The target is a putative pre-16S rRNA nuclease from Balneola sp.

Target sequence: MAKTIFARTLRRCKVGGLSTVYFRYISVDIGQKRTGLAHTDLLRTIASPLETVFTSDLMPHLQELIGTGQYKGLVVGWPLETSGKEGASVGRVRSFIHQVEKQFPNLEIYKVDERYSSEEASSVMILSGLPKKKRQEKKRIDQIAAAIILQRFLDFNSH

Starting binder sequence: EDLRDRLINLFLQHYLRKRSFARKIRRARARGEGEDDIAFLRRRFRIYTRLFRRAIAELRRRLRQ

Computed backbone of the complex, before any changes:
């Protein structure tokens, strides 16, 4: 059951015992061809880029990651137009969320506004001083965008 | 190559922490929190700003090699 966080509401994973302290969130920024992934540390203090996969490989890849037992929550970038209206790729994201809910019924799912995440990722990479070709590598931008989305989620829940 | 990716990840982490503390300061002011609490958050913001700048400078130096 996906939880909507357009107002960035936190939902805790239901777990017992010692694992309630040490777990990660993972995020996905789903594109047509490629999906960027990011994750947190075990104490969920900071997001970092993880990898980029073909979107067609996302579900089996996610099954492997969830199978490690380290992840109790999934943060999904929600495609909005700059106007705030839902973007053209919303159907793909909804279909993905339905698949995840079916396959991982105990995984908490959060939707986070992804507006301007790719622009922010590109802007941050300009500061790196890398040549234009290297800073515009789509795999790298995708992962950084996923990390920005994940950090938005963490910051909303910070006190 | 691996070092470059590690430096990129490092400066990104400092960027995200700097960004996070900027938001915490804004929220603390909106909540009317005391000057000592806001000063603490500003010190953390300045630390991560400096670390962010140092990571960028190191990455740029290595790109020239």
């Amino acid at each position: 059951m996906a939880k909507t966080i357009f107002a960035r509401t936190l939902r805790r994973c239901k777990v017992g015992g010692l694992s309630t302290v040490y777990f990660r969130y993972i995020s996905v920024d789903i594109g047509q061809k490629r999906t960027g992934l990011a994750h947190t540390d075990l104490l969920r203090t900071i997001a970092s880029p993880l990898e980029t996969v073909f979107t067609s490989d996302l579900m089996p890849h996610l099954q492997e990651l969830i199978g490690t037992g380290q992840y109790k929550g999934l943060v999904v970038g929600w495609p909005l137009e700059t106007s705030g209206k839902e973007g053209a790729s919303v159907g793909r994201v909804r279909s993905f969320i339905h698949q995840v809910e079916k396959q991982f019924p105990n995984l908490e799912i959060y939707k986070v506004d992804e507006r301007y995440s790719s622009e922010e990722a590109s802007s941050v990479m300009i500061l790196s001083g890398l040549p234009k070709k290297k800073r515009q590598e789509k795999k790298r931008i995708d992962q950084i965008a996923a990390a920005i989305i994940l950090q938005r989620f963490l910051d909303f829940n910070s006190h | 190559e691996d070092l470059r990716d590690r430096l990129i990840n490092l400066f990104l982490q400092h960027y995200l922490r700097k960004r996070s503390f900027a938001r915490k300061i804004r929220r603390a002011r909106a909540r009317g929190e005391g000057e000592d609490d806001i000063a603490f958050l500003r010190r953390r913001f300045r630390i991560y700003t400096r670390l962010f700048r140092r990571a960028i400078a190191e990455l740029r130096r290595r790109l020239r090699q």

All structures and binding outcomes described here come from computation, and none has been measured.

## Variant 1: positions 8 and 23

Carrying I8->K and R23->V, the binder is predicted to bind more weakly than the reference, meaning the best design so far (here, the starting one). In the binder's first helix, I8 lies against target M125 and L130, whereas K8 keeps only L130. V23 scarcely reaches target D155, which R23 touches. Binder D5 also loses its salt bridge to target R140, which hydrogen-bonds to binder N9 instead. A charge on a hydrophobic patch may be costly, but either mutation could be responsible.

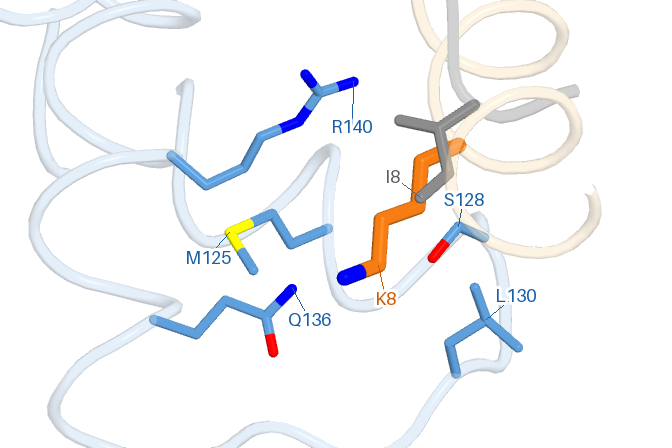
I8->K near target M125, L130 and R140, with the old side chain in gray, the new one in orange and target residues in blue. Here and below, any dashes link polar atoms that lie close in one sampled model; the text goes by what most predictions agree on, which may be fewer bonds.

## Variant 2: position 15

The computed call for Y15->N is that binding is sharply down. Y15, in the first helix, rests against target E120 and V124 and hydrogen-bonds to E120. With asparagine, the binder cannot be placed reliably. The short amide probably lacks both the ring's surface and the hydroxyl's reach.

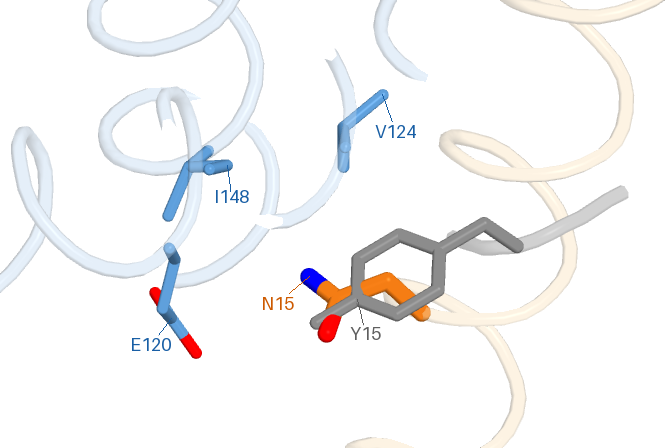
Y15->N beside target E120 and V124.

## Variant 3: position 16

In the L16->R variant, predicted recognition of the target is far poorer. L16 sits between A47 on a target strand and Q151 on a target helix. Arginine leaves no trustworthy model of the complex, plausibly because a long, charged side chain cannot replace leucine in this largely nonpolar site.

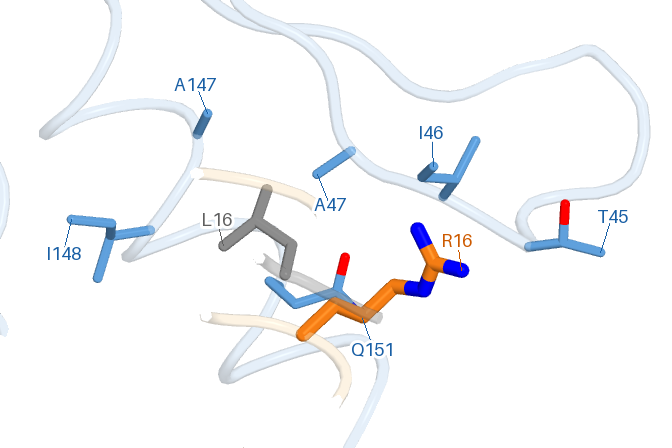
L16->R near target A47, I148 and Q151.

## Variant 4: position 60

R60->D is expected to make little difference on the target. R60, in the binder's second helix, hydrogen-bonds to the backbone of target L127, while D60 makes no lasting contact. That bond appears dispensable, and the reference is unchanged.

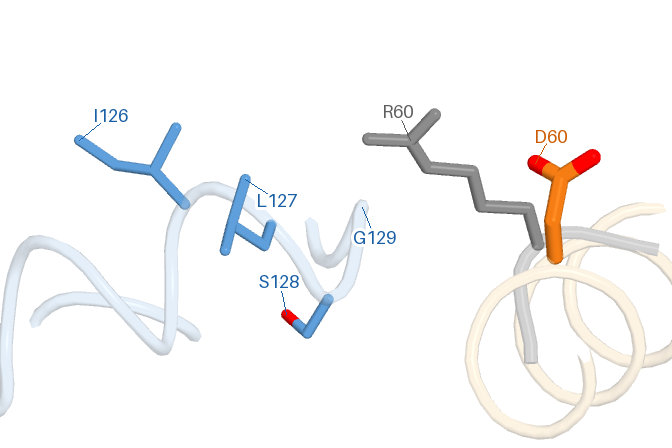
R60->D near target L127, S128 and G129.

## Variant 5: position 16

Against the reference, L16->T likely loses on binding by a wide margin. Leucine's contacts with target A47 and Q151 give way to an uncertain binding mode. Threonine is shorter, more polar and less suited to a helix. Together with arginine, it suggests that the site needs a well-fitted hydrophobic group.

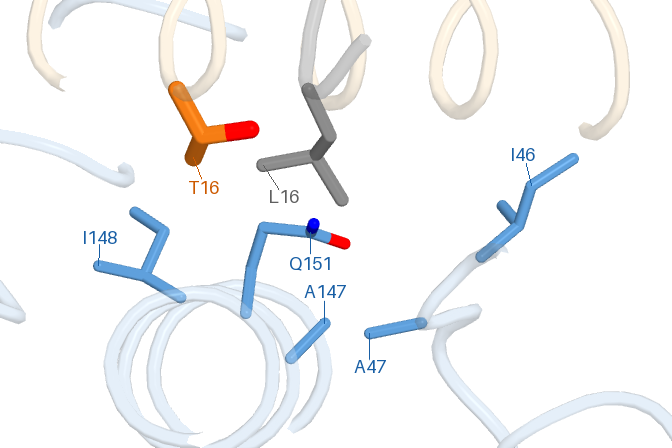
L16->T near target A47, A147 and Q151.

## Variant 6: position 8

With I8->M, the predicted affinity stays about where it is. Methionine keeps isoleucine's contacts with target M125 and L130 and extends to S128 and I144. The patch seems to accept a flexible hydrophobic chain without rewarding the extra reach, and I8 is retained.

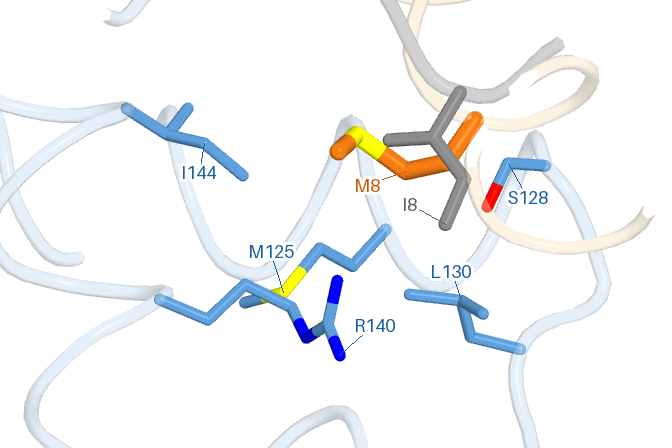
I8->M among target M125, S128, L130 and I144.

## Variant 7: position 12

Carrying L12->Y, the binder is probably much weaker than the reference. L12, in the first helix, fits between target P49 and I144. No dependable complex emerges with tyrosine, whose large ring and polar tip may be more than this hydrophobic space can hold.

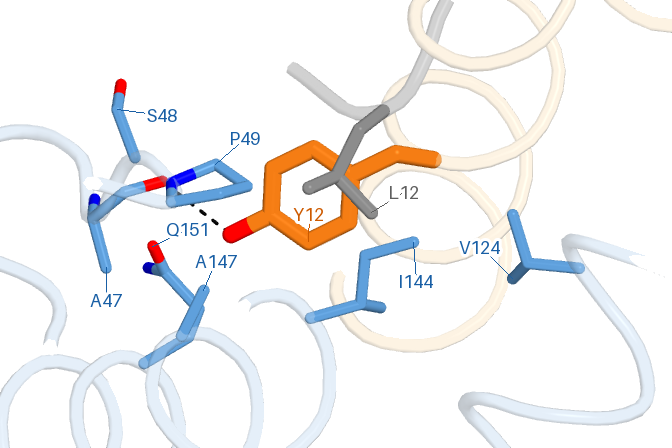
L12->Y near target P49, I144 and A147.

## Variant 8: position 8

For I8->L, the prediction is that binding is flat. Leucine covers target M125 and L130, as isoleucine does, and also touches R140. As with methionine, the exact shape of the hydrophobic group seems to matter little. The reference stands.

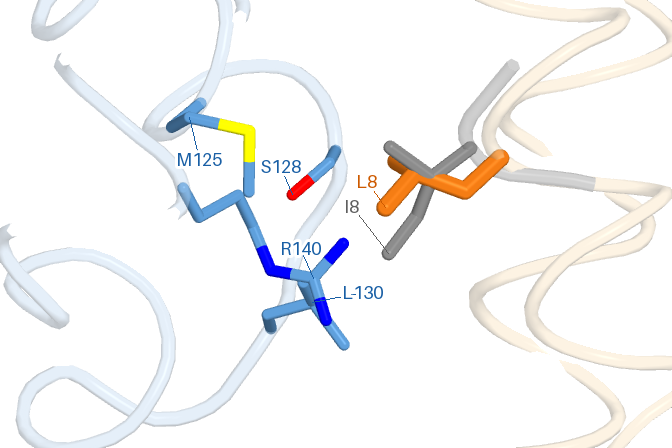
I8->L beside target M125, L130 and R140.

## Variant 9: positions 19 and 59

In the variant with R19->E and L59->I, modelled recognition is intact but no better, so neither is kept. Binder R19 forms salt bridges with target E120 and D155 but lies near the positive R152. E19 gives up both bridges and faces the like charge of E120. In the second helix, I59 touches target L130 where L59 touches S128.

Meanwhile, binder R23 forms a salt bridge with D155, and binder L16 and L63 gain target I148 and P131, respectively, although I8 loses M125. These adjustments may offset the lost bridges.

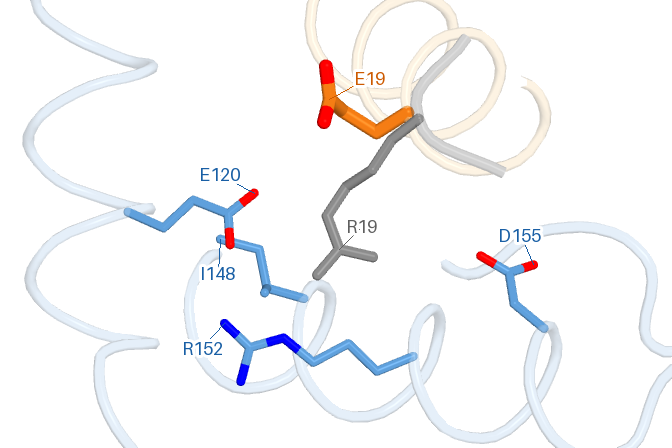
R19->E near target E120, R152 and D155.

## Variant 10: positions 4 and 15

R4->Y with Y15->R is a probable impairment of binding. Near the binder's N-terminus, Y4 replaces a like-charge encounter with target K134 by contacts with L130, P131 and K134. R15 still lies against target E120 and V124, exchanging tyrosine's hydrogen bond for a salt bridge to E120. However, binder I8 loses target M125, and L16 loses A47. The new interactions may come at the expense of close fit elsewhere, though the two mutations cannot be judged separately.

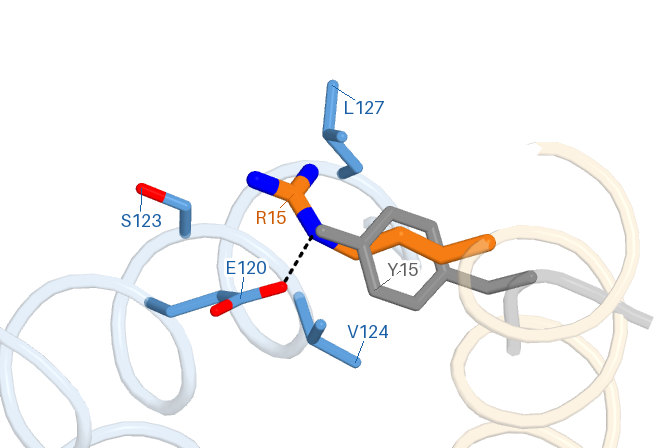
Y15->R beside target E120 and V124.

## Variant 11: positions 20 and 63

Against the reference, S20->T with L63->A likely wins on binding. Binder S20 hydrogen-bonds to target D155. T20 keeps that bond, adds another to Q151 and fits against D155. In the second helix, A63 gives up leucine's contact with target L130, while binder R60 gains one with G129. Threonine's methyl group may steady its hydroxyl between two polar partners, but neither mutation is tested alone. Both are carried forward in the new reference.

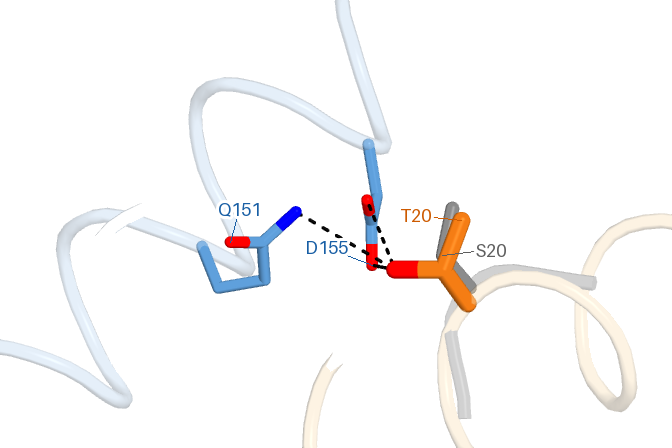
S20->T beside target Q151 and D155.

## Variant 12: position 11

With F11->V, the computed affinity is essentially unchanged. Binder F11 spreads across target V124, L127 and S128, whereas valine only grazes V124 and S128. Binder L59 gains target L130, and R19 loses its bridge to D155. The contacts do not clearly explain why losing the ring costs so little. F11 stays.

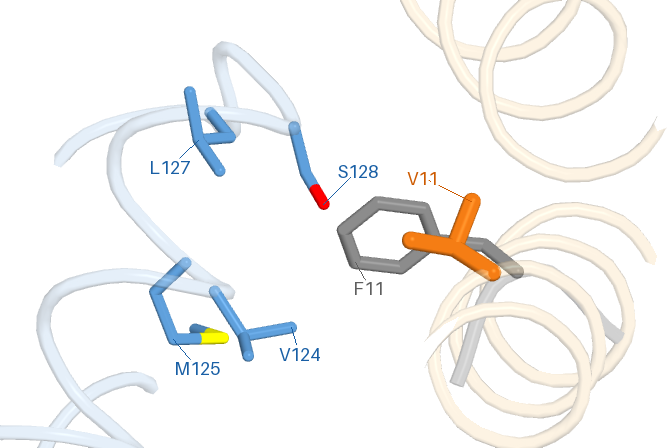
F11->V near target V124, L127 and S128.

## Variant 13: position 12

Carrying L12->Q, the binder is expected to be far weaker than the reference. Leucine's fit against target P49 and I144 is replaced by no reliable arrangement. Glutamine is close to leucine in size, so the likely difficulty is burying a polar amide between nonpolar side chains.

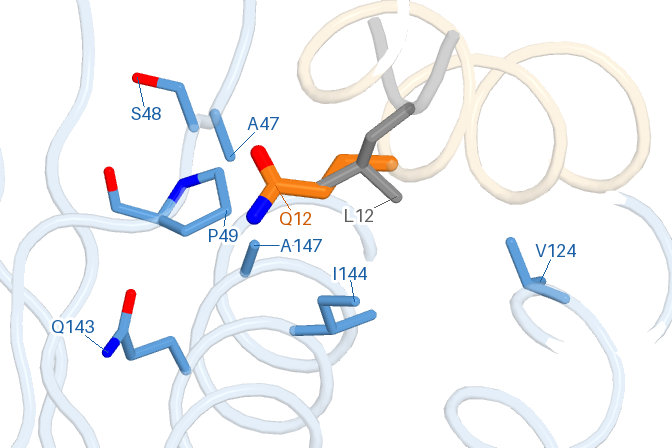
L12->Q, laid onto the earlier design's pose, near target P49 and I144.

## Variant 14: position 12

The call for L12->V is that predicted binding is up. Valine keeps both of leucine's partners, target P49 and I144. Nearby, binder N9 gains contact with P49, and Q13 with target I46 and S48. A smaller hydrophobic group may let the helix settle closer to the target strand, a reading consistent with the tyrosine and glutamine results. V12 joins T20 and A63 in the reference.

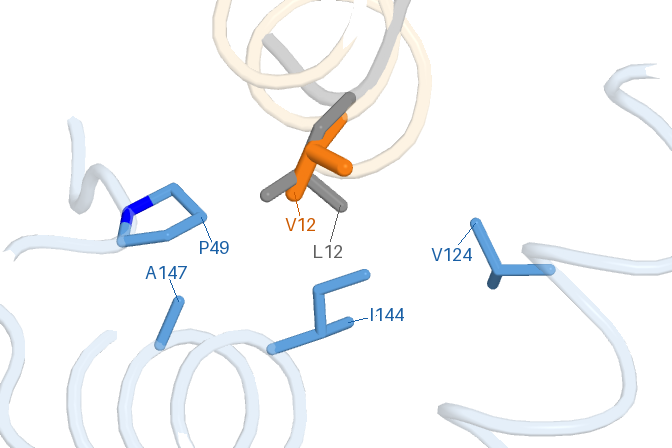
L12->V between target P49 and I144.

## Variant 15: positions 16 and 19

In the variant with L16->M and R19->P, recognition is predicted to be much poorer. In the reference, binder L16 nestles among target A47, A147, I148 and Q151, and R19 forms a salt bridge with E120. The variant has no well-defined bound position. Proline lacks the backbone NH that a helix needs and could account for this, so methionine's own effect is unknown.

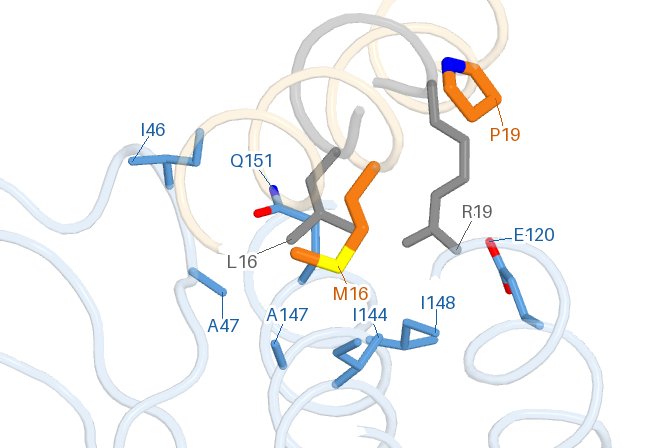
L16->M and R19->P near target A47, E120, I148 and Q151.

## Variant 16: positions 8 and 19

I8->D with R19->H is predicted to impair binding severely. Binder I8 touches target L130 and R140, while D8 keeps L130 and forms a salt bridge with K134. H19 loses arginine's bridge to target E120 and only brushes L127.

The whole binder shifts. Its D5 also pairs with K134, N9 hydrogen-bonds to R140 and V12 reaches L130, but N9 leaves P49 and F11 leaves V124 and S128. The new charge may draw the helix out of place, although histidine's share is unresolved.

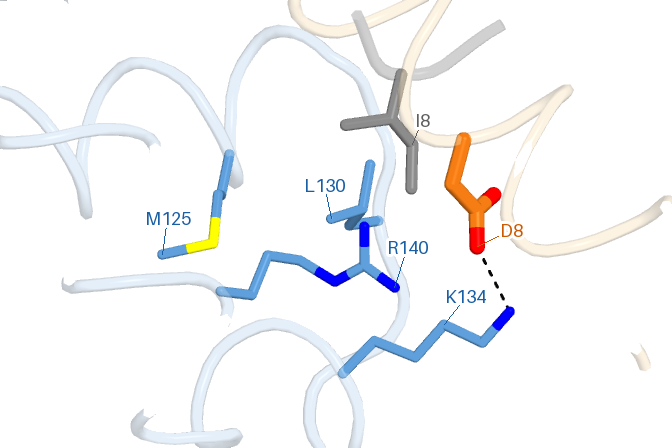
I8->D near target L130, K134 and R140.

## Variant 17: position 4

Against the reference, R4->V likely ties on binding. Binder R4 lies near the like-charged target K134, and valine makes no persistent contact. Binder Q13 also loses a hydrogen bond to target S48. Relieving the repulsion brings no evident net gain, and R4 remains.

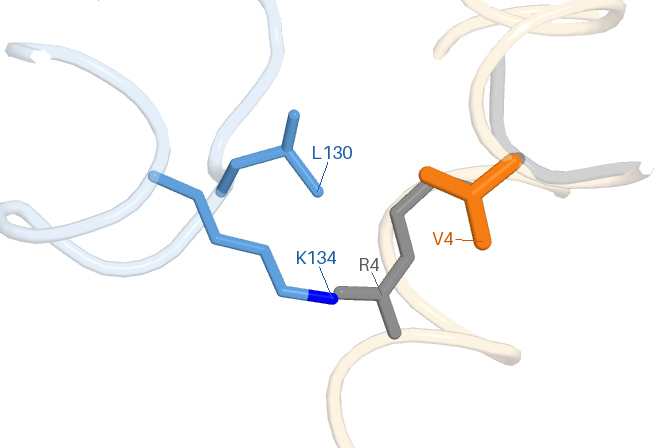
R4->V near target L130 and K134.

## Variant 18: position 17

With R17->P, the predicted affinity falls steeply. Binder R17 hydrogen-bonds to T45 and lies against I46 in a target loop. With proline, no credible docking is found. It cannot supply that hydrogen bond and probably distorts the main binding helix as well.

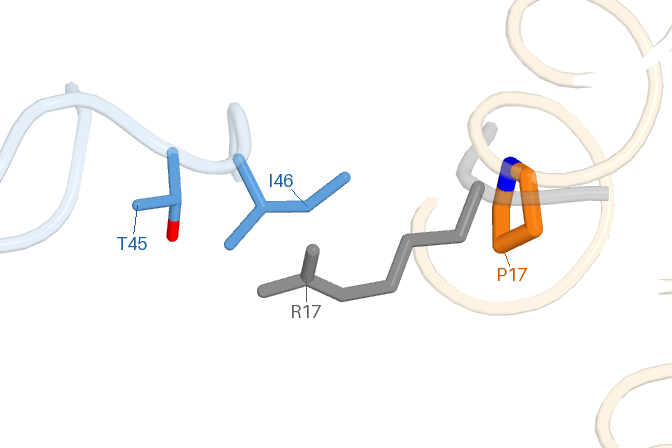
R17->P, laid onto the earlier design's pose, near target T45 and I46.

## What the predictions favor

The best design is variant 14, which carries L12->V, S20->T and L63->A. It is predicted to bind far better than the starting design, with a confidently modelled interface.

Final binder sequence: EDLRDRLINLFVQHYLRKRTFARKIRRARARGEGEDDIAFLRRRFRIYTRLFRRAIAELRRRARQ

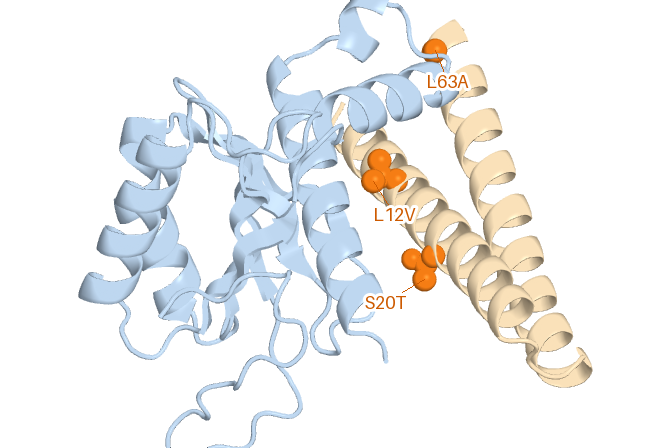
The final complex, with the target in pale blue, the binder in pale orange and side chains that differ from the start as orange spheres.

The predictions favor an unbroken first helix, with binder positions 12, 15 and 16 carrying the interface. Position 12 needs a compact hydrophobic group between target P49 and I144, with valine preferred to leucine. Position 15 suits tyrosine, which covers V124 and hydrogen-bonds to E120. Position 16 suits leucine, set among A47, A147, I148 and Q151.

Around this core, threonine at binder position 20 is favored for bonding to target Q151 and D155, at least when paired with A63. Position 8 accepts isoleucine, leucine or methionine beside target L130. Positions 4, 11 and 60 each tolerate the loss of their original side chain, and the salt bridges at 19 appear negotiable.

The models argue against bulky or polar residues at 12, a short polar residue at 15, charged or small polar residues at 16, and proline within the binding helix. Charge at position 8 is also suspect, although it is seen only alongside other mutations.